The target is a DUF2007 domain-containing protein from Phocaeicola paurosaccharolyticus: MTLKSLPQMQNSYQLAILKSILDDEEIPYFVRNENLSAAYGFIPDFQEELQVSEENYDRAIEIIKKGFPEITIE

The starting binder is a nanobody, numbered sequentially rather than by an antibody scheme: QVQLVESGGGLVQPGGSLRLSCAASGFTFRYYAMNWYRQVPGQGLEWVTSIFRRGNTVYADSVKGRFTVSRDNPKSTVSLQMNSLKPEDTGVYYCMAINFSDLITQHWGQGTQVTVSS

This is the structural model for those sequences.
């Protein structure tokens, strides 16, 4: 199974909205946290990277582009 | 045929509480994410909170800890409990239903006025 990264959200509540939609639509996603060593400095939040399977990627991108107003960036 | 009707708005003093309700008809309510937006005087339309089909909730930072959204699927209603109200919460509150399963459709209510003033 090939995983593909979704575009990064601009803030934490956009990310929460996207996760909630993916859950509602039963699109499995994986959360990736890359760099815990940066937390010793001043990184306030981890920028989570969401990944979905290749077969779900186009559907997930459609949701981001056309879906909920708070996550559709023009 | 599709209808969203908000109610429960009114005039309240700072620090007070209101409970808004949105009654839905004409579509299959349980398939929709339900949302509250507000039109604040002098500002554009502002997202307030969402409650998703499986019950997850997300809040704008400006209302987190003060507002609580809930849904009742058998009654086709969504509610917004607003506590510790501030003058900046004044506005017209709109209910919005959105479905991601098909063509990504939205339905909007007509709004209910909330005024927080001494």
């Amino acid at each position: 199974m090939t995983l593909k990264s979704l575009p990064q959200m601009q803030n934490s509540y956009q990310l929460a909205i996207l996760k909630s939609i993916l859950d509602d639509e039963e699109i499995p996603y994986f959360v990736r946290n890359e760099n815990l060593s940066a937390a010793y400095g001043f990184i306030p939040d981890f920028q989570e990277e969401l990944q979905v399977s290749e077969e779900n990627y186009d559907r997930a991108i459609e949701i981001i582009k056309k879906g909920f107003p708070e996550i559709t960036i023009e | 045929q599709v209808q969203l009707v908000e109610s429960g708005g009114g005039l309240v003093q700072p620090g007070g509480s209101l409970r808004l309700s949105c009654a839905a008809s004409g579509f299959t309510f349980r398939y929709y994410a339900m949302n509250w937006y507000r039109q604040v005087p002098g500002q554009g339309l502002e997202w307030v909170t969402s409650i998703f089909r499986r019950g997850n909730t997300v809040y704008a930072d400006s209302v987190k800890g003060r507002f609580t959204v809930s849904r009742d699927n058998p009654k086709s209603t969504v509610s917004l409990q607003m506590n510790s109200l501030k003058p900046e919460d004044t506005g017209v509150y709109y209910c919005m239903a959105i479905n991601f399963s098909d063509l990504i459709t939205q339905h909007w209510g007509q709004g209910t006025q909330v005024t927080v003033s001494s």

The site is mostly helical. Target residues Tyr13, Ala16, Ile17 and Ile21 offer a hydrophobic surface beside Ser20 and the acidic Asp24 and Glu25, while a second stretch runs from Arg59 to a loop carrying Phe68, Pro69 and Glu70. All structures and binding changes here are computed predictions, not experimental observations. Each design modifies the template, the best sequence so far.

What does S50T+F52D+R53E do? In the binder's CDR2, Ser50 grazes target Phe68, Phe52 rests on target Ile17, Ser20 and Ile21, and Arg53 hydrogen-bonds to target Asp24 and pairs with Glu25.

Result: The design is predicted to bind far worse, with no reliable pose. A likely cause is that two new acids face a hydrophobic patch and an acidic one.

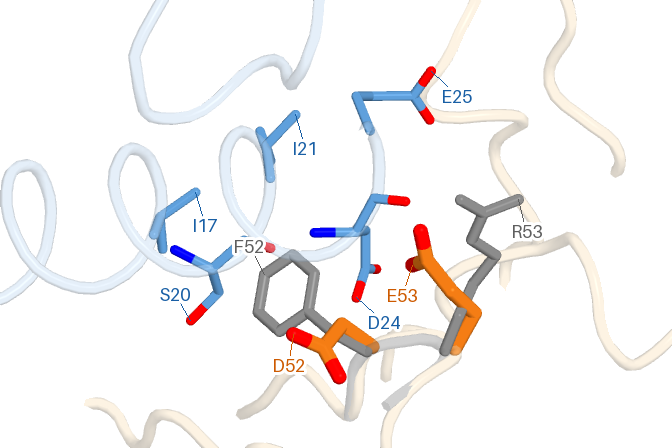
F52D and R53E laid onto the earlier pose, with old side chains gray, new ones orange, and target Ile17, Ser20, Ile21, Asp24 and Glu25 blue. Here and below, any dashes link polar atoms that lie close in one sampled model; the discussion ignores those that don't recur across predictions.

How about N56K+V58F+I98V? Binder Asn56 hydrogen-bonds to target Ser20, Val58 sits against target Tyr13, Ala16 and Ile17, and Ile98 meets target Phe68.

Result: These substitutions are expected to hurt badly. The binder cannot be placed with confidence, and any of the three could be responsible.

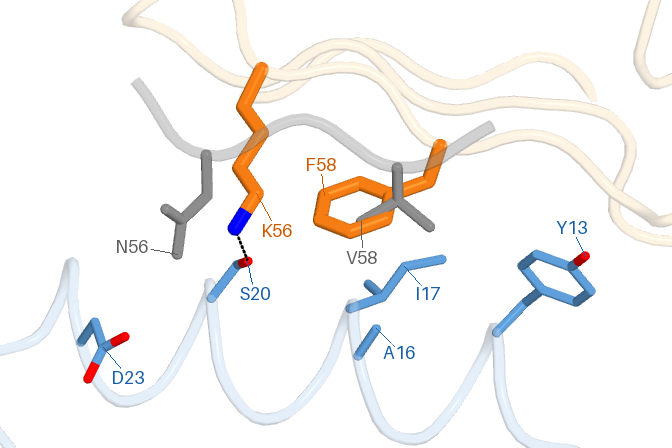
V58F and N56K near target Tyr13, Ala16, Ile17, Ser20 and Asp23.

What follows from N56E+S101K? Binder Asn56 has its hydrogen bond to target Ser20, while Ser101 in CDR3 brushes target Glu25 and Arg59.

Result: Much weaker binding is predicted, with no dependable pose. Both replacements of Asn56 accompany large losses, suggesting that its hydrogen bond matters, though neither is tested alone.

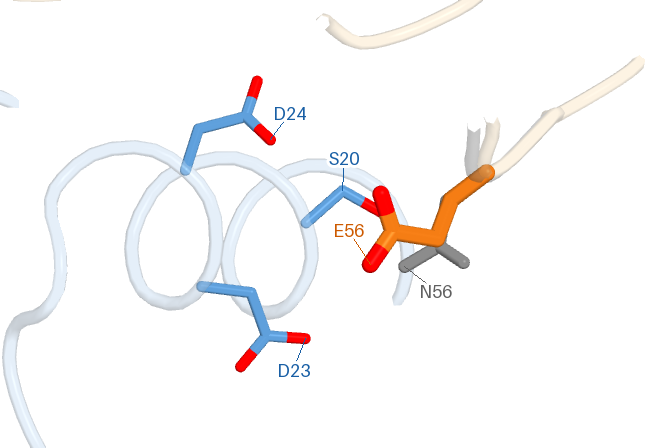
N56E laid onto the earlier pose, beside target Ser20, Asp23 and Asp24.

What happens with S50Y+M96Y? Binder Ser50 in CDR2 and Met96 in CDR3 each make only glancing contact with target Phe68.

Result: The pair is predicted to improve binding, and this design becomes the template. Binder Tyr50 lies against target Ile17, while Tyr96 contacts target Lys66 and Pro69 and hydrogen-bonds to the Lys66 backbone. The larger rings plausibly fill space left open before.

The pose also shifts. Framework Tyr37 and Leu45 reach target Pro69, and framework Asp61 hydrogen-bonds to target Tyr13. In exchange, binder Asn35 leaves target Phe68, Phe52 leaves target Ile21, and Arg53 loses its backbone hydrogen bond to target Asp24.

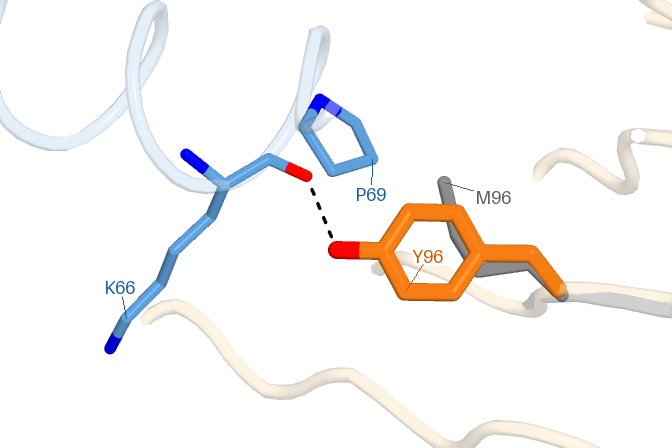
M96Y beside target Lys66 and Pro69, with the old binder laid onto the new pose.

How does F52I+R54Y+D102I fare? Binder Phe52 now covers target Ile17 and Ser20, while Arg54 and Asp102 only skim target Asp24 and Arg59, respectively.

Result: It is predicted to bind far more weakly and has no convincing pose. Phe52 has the most contact to lose, but the other substitutions may contribute.

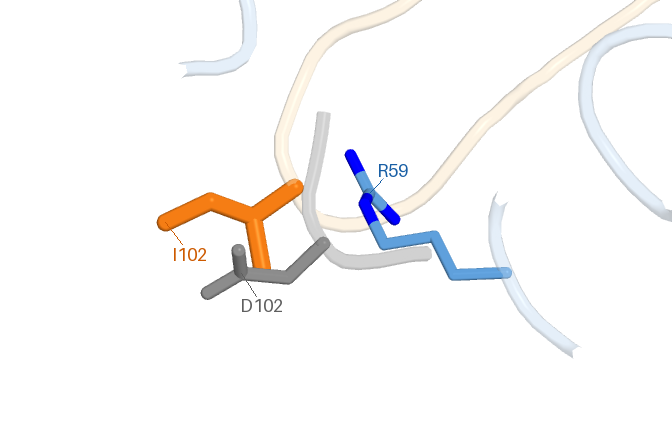
D102I near target Arg59.

What about F100T+I104F in CDR3? Binder Phe100 nestles among target Ile21, Glu25, Ile63 and Gly67, and its backbone hydrogen-bonds to target Arg59. Binder Ile104 lies along target Glu62, Ile63 and Lys66.

Result: This is predicted to impair binding severely, leaving the pose uncertain. Threonine is probably too small and polar to bridge the two helices, and a ring may fit poorly at 104.

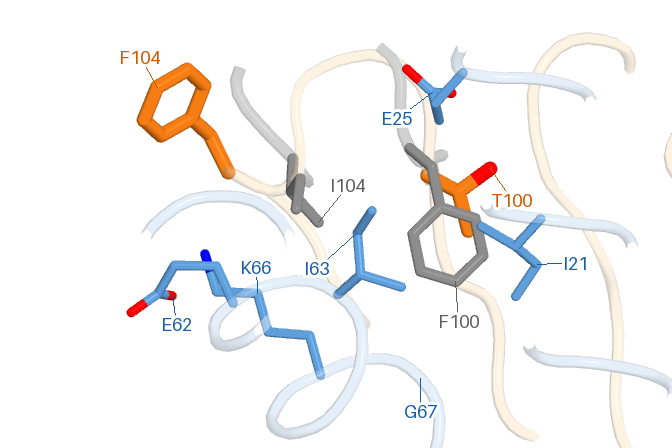
F100T and I104F among target Ile21, Glu25, Glu62, Ile63, Lys66 and Gly67.

What comes of Y50W+Y59W? Binder Tyr50 contacts target Ile17, and binder Tyr59 hardly reaches target Tyr13.

Result: The design is predicted to bind worse. Trp50 touches target Ile17, Ile21 and Gly67, while Trp59 stays peripheral, so the contacts do not explain the loss.

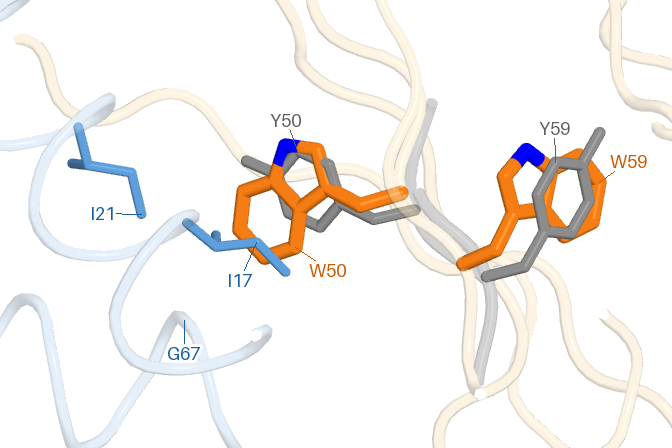
Y50W and Y59W with target Ile17, Ile21 and Gly67.

Where does R53K+V58M+D102R lead? Binder Val58 rests on target Tyr13 and Ile17, whereas Arg53 and Asp102 just graze target Asp24 and Arg59, respectively.

Result: Tighter binding is predicted, and all three substitutions enter the template. Met58 keeps valine's partners and adds target Ala16. Lys53 has no lasting contact, and Arg102 only brushes target Glu25 and Arg59. Methionine's longer hydrophobic reach is a plausible explanation, though its effect is not isolated.

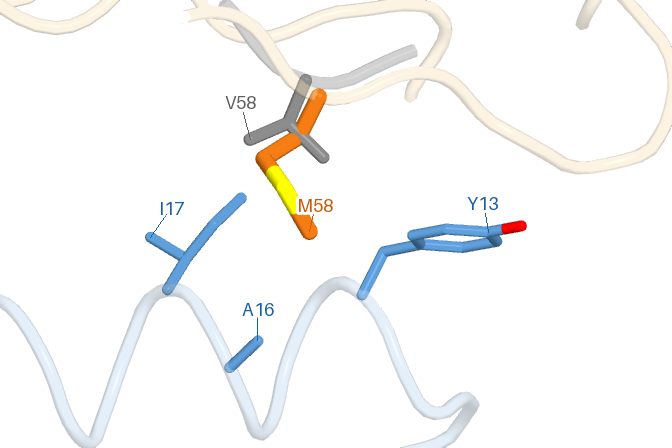
V58M against target Tyr13, Ala16 and Ile17.

What is the effect of F52L+Q106S? Binder Phe52 sits on target Ile17 and Ser20, and Gln106 in CDR3 leans on target Lys66.

Result: The pair is expected to hurt. Leu52 and Ser106 keep only faint contact with target Ser20 and Lys66, respectively. The lost packing may outweigh a new hydrogen bond from binder Tyr50 to the backbone of target Gly67.

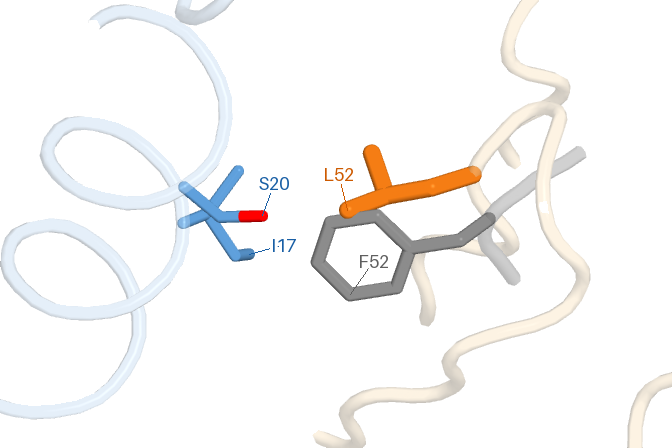
F52L beside target Ile17 and Ser20.

How does R54G+S101T compare? Binder Arg54 has no stable partner in this template, and Ser101 lightly touches target Glu25 and Arg59.

Result: Predicted binding is essentially unchanged, so the template stays. Gly54 makes no steady contact and Thr101 skims target Glu25, consistent with both positions contributing little in this pose.

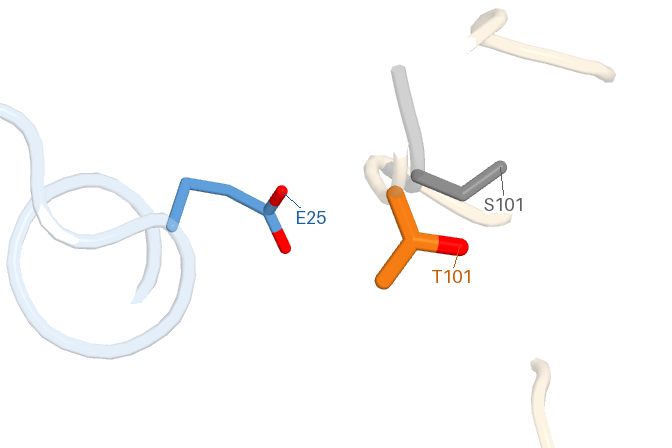
S101T near target Glu25.

What does Y50Q+I104Y bring? Binder Tyr50 meets target Ile17, and Ile104 lies against target Glu62, Ile63 and Lys66.

Result: The design is predicted to bind far worse, and no trustworthy pose emerges. Polar glutamine may suit Ile17 poorly, and an aromatic residue at 104 again accompanies a large loss.

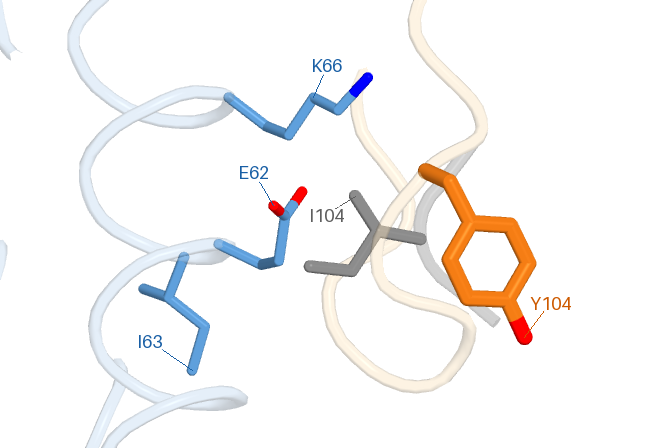
I104Y beside target Glu62, Ile63 and Lys66.

And F52T+Y59V? Binder Phe52 covers target Ile17 and Ser20, while binder Tyr59 grazes target Tyr13.

Result: These substitutions are predicted to impair binding. Thr52 loses Ile17 and scarcely reaches Ser20, while Val59 remains marginal. Reduced packing at 52 is a possible cause.

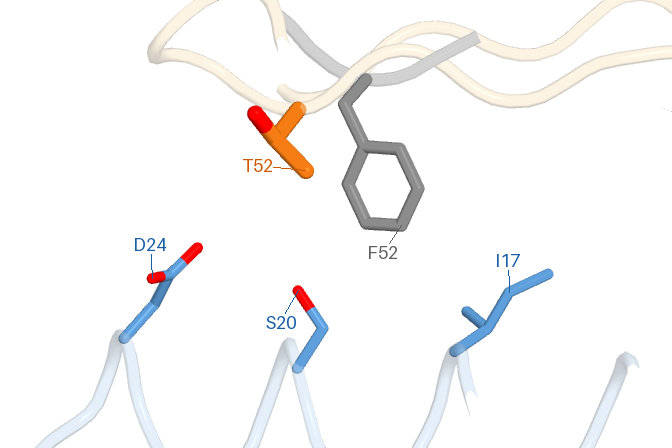
F52T with target Ile17, Ser20 and Asp24.

What happens with R54H+F100V? Binder Arg54 lacks a steady partner, while Phe100 contacts target Ile21, Glu25, Ile63 and Gly67 and bonds through its backbone to target Arg59.

Result: The design is predicted to bind much more weakly. His54 stays unengaged, and Val100 loses both Gly67 and the Arg59 bond. Binder Ser101 and Arg102 gain backbone hydrogen bonds to target Arg59, as does Ile104 to target Lys66, but these apparently cannot make up for the missing ring.

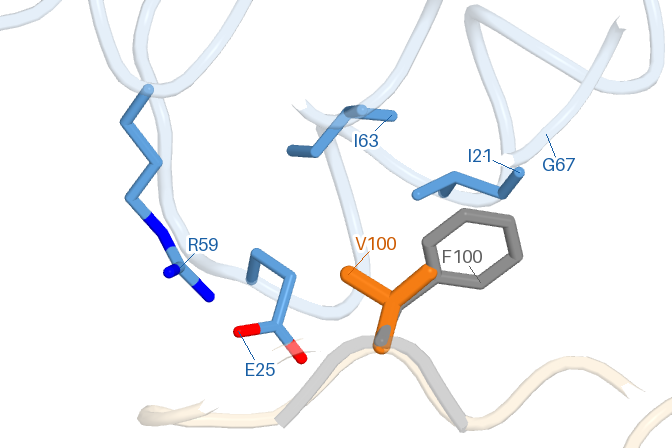
F100V among target Ile21, Glu25, Arg59, Ile63 and Gly67.

How about Y50F+Y59I+F100L? Binder Tyr50 touches target Ile17, binder Tyr59 brushes target Tyr13, and Phe100 spans the target helices between Ile21 and Ile63.

Result: The combination is expected to hurt greatly. Phe50 and Ile59 keep their predecessors' contacts, but Leu100 holds only target Ile21 and Ile63, giving up Glu25, Gly67 and the Arg59 bond. This again suggests that position 100 needs more than a hydrophobic side chain of any shape.

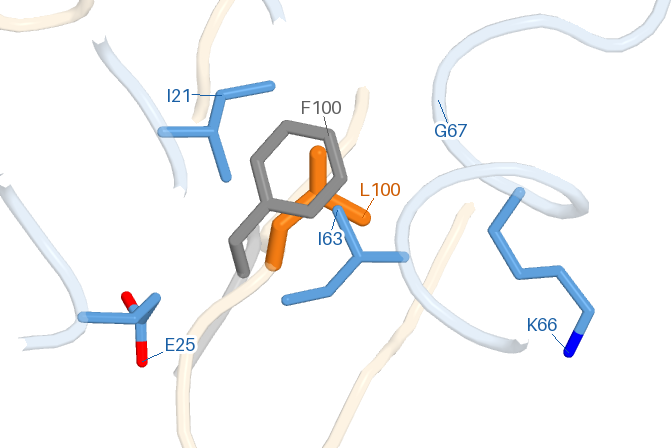
F100L among target Ile21, Glu25, Ile63, Lys66 and Gly67.

What does F52L+M58W do? Binder Phe52 rests on target Ile17 and Ser20, and Met58 on target Tyr13, Ala16 and Ile17.

Result: This design is predicted to bind better and becomes the template. Leu52 now meets target Ile21, and Trp58 lies on target Ile17. Binder Tyr50 gains contact with target Phe68 and a hydrogen bond to the Gly67 backbone, while Lys53 forms a salt bridge with target Glu25. Since F52L accompanies a predicted loss when paired with Q106S, its value probably depends on the residues around it.

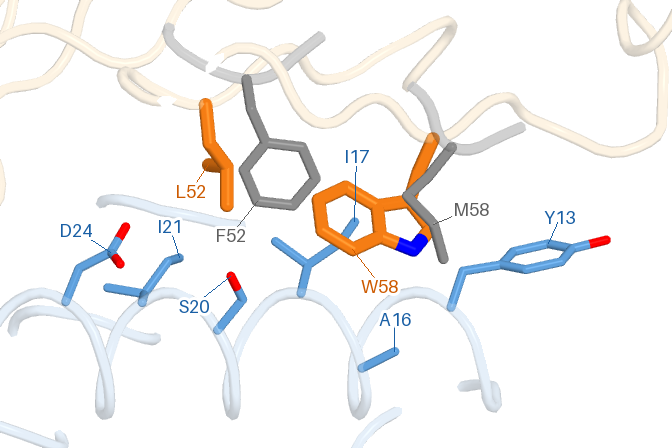
M58W and F52L with target Tyr13, Ala16, Ile17, Ser20, Ile21 and Asp24.

What follows from W58I+Q106W? Binder Trp58 contacts target Ile17, and Gln106 contacts target Lys66.

Result: Far weaker binding is predicted. Both new residues keep those partners, but binder Tyr50 loses target Phe68, Leu52 loses target Ile21, and Asn56 loses its bond to target Ser20. Either substitution may disturb how CDR2 sits.

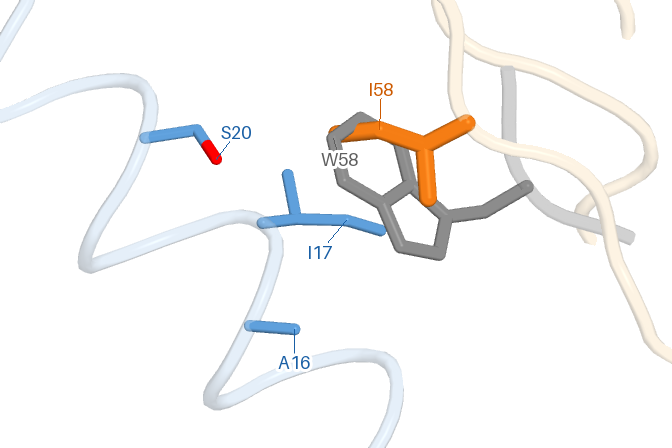
W58I near target Ala16, Ile17 and Ser20.

The best design overall carries S50Y+F52L+R53K+V58W+M96Y+D102R. It has a confidently modelled interface and is predicted to bind far better than the starting nanobody.

Its sequence is: QVQLVESGGGLVQPGGSLRLSCAASGFTFRYYAMNWYRQVPGQGLEWVTYILKRGNTWYADSVKGRFTVSRDNPKSTVSLQMNSLKPEDTGVYYCYAINFSRLITQHWGQGTQVTVSS

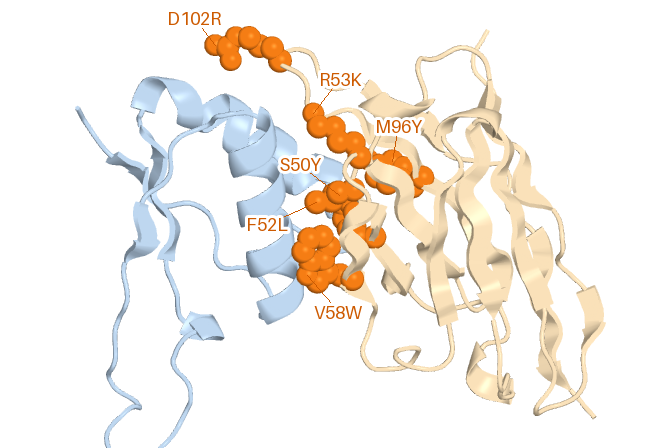
The final complex, with the target pale blue, the binder pale orange and side chains that differ from the start as orange spheres.

What does this target want from a binder? In CDR3, the predictions favor Phe100 bridging target Ile21 and Ile63, with Ile104 and Gln106 along target Lys66 and Tyr96 bonding to its backbone. In CDR2, they favor Tyr50 and the Leu52 and Trp58 pair over target Ile17 and Ile21, edged by neutral Asn56 at target Ser20 and basic residues near target Asp24 and Glu25. Framework residues complete the modelled interface at target Tyr13, Pro69 and Glu70.

The predictions disfavor smaller side chains at binder position 100, aromatics at 104, charges at 56, and acids at 52 and 53. Every design changes several residues together, so these preferences are inferred from combinations and may shift with the neighboring residues.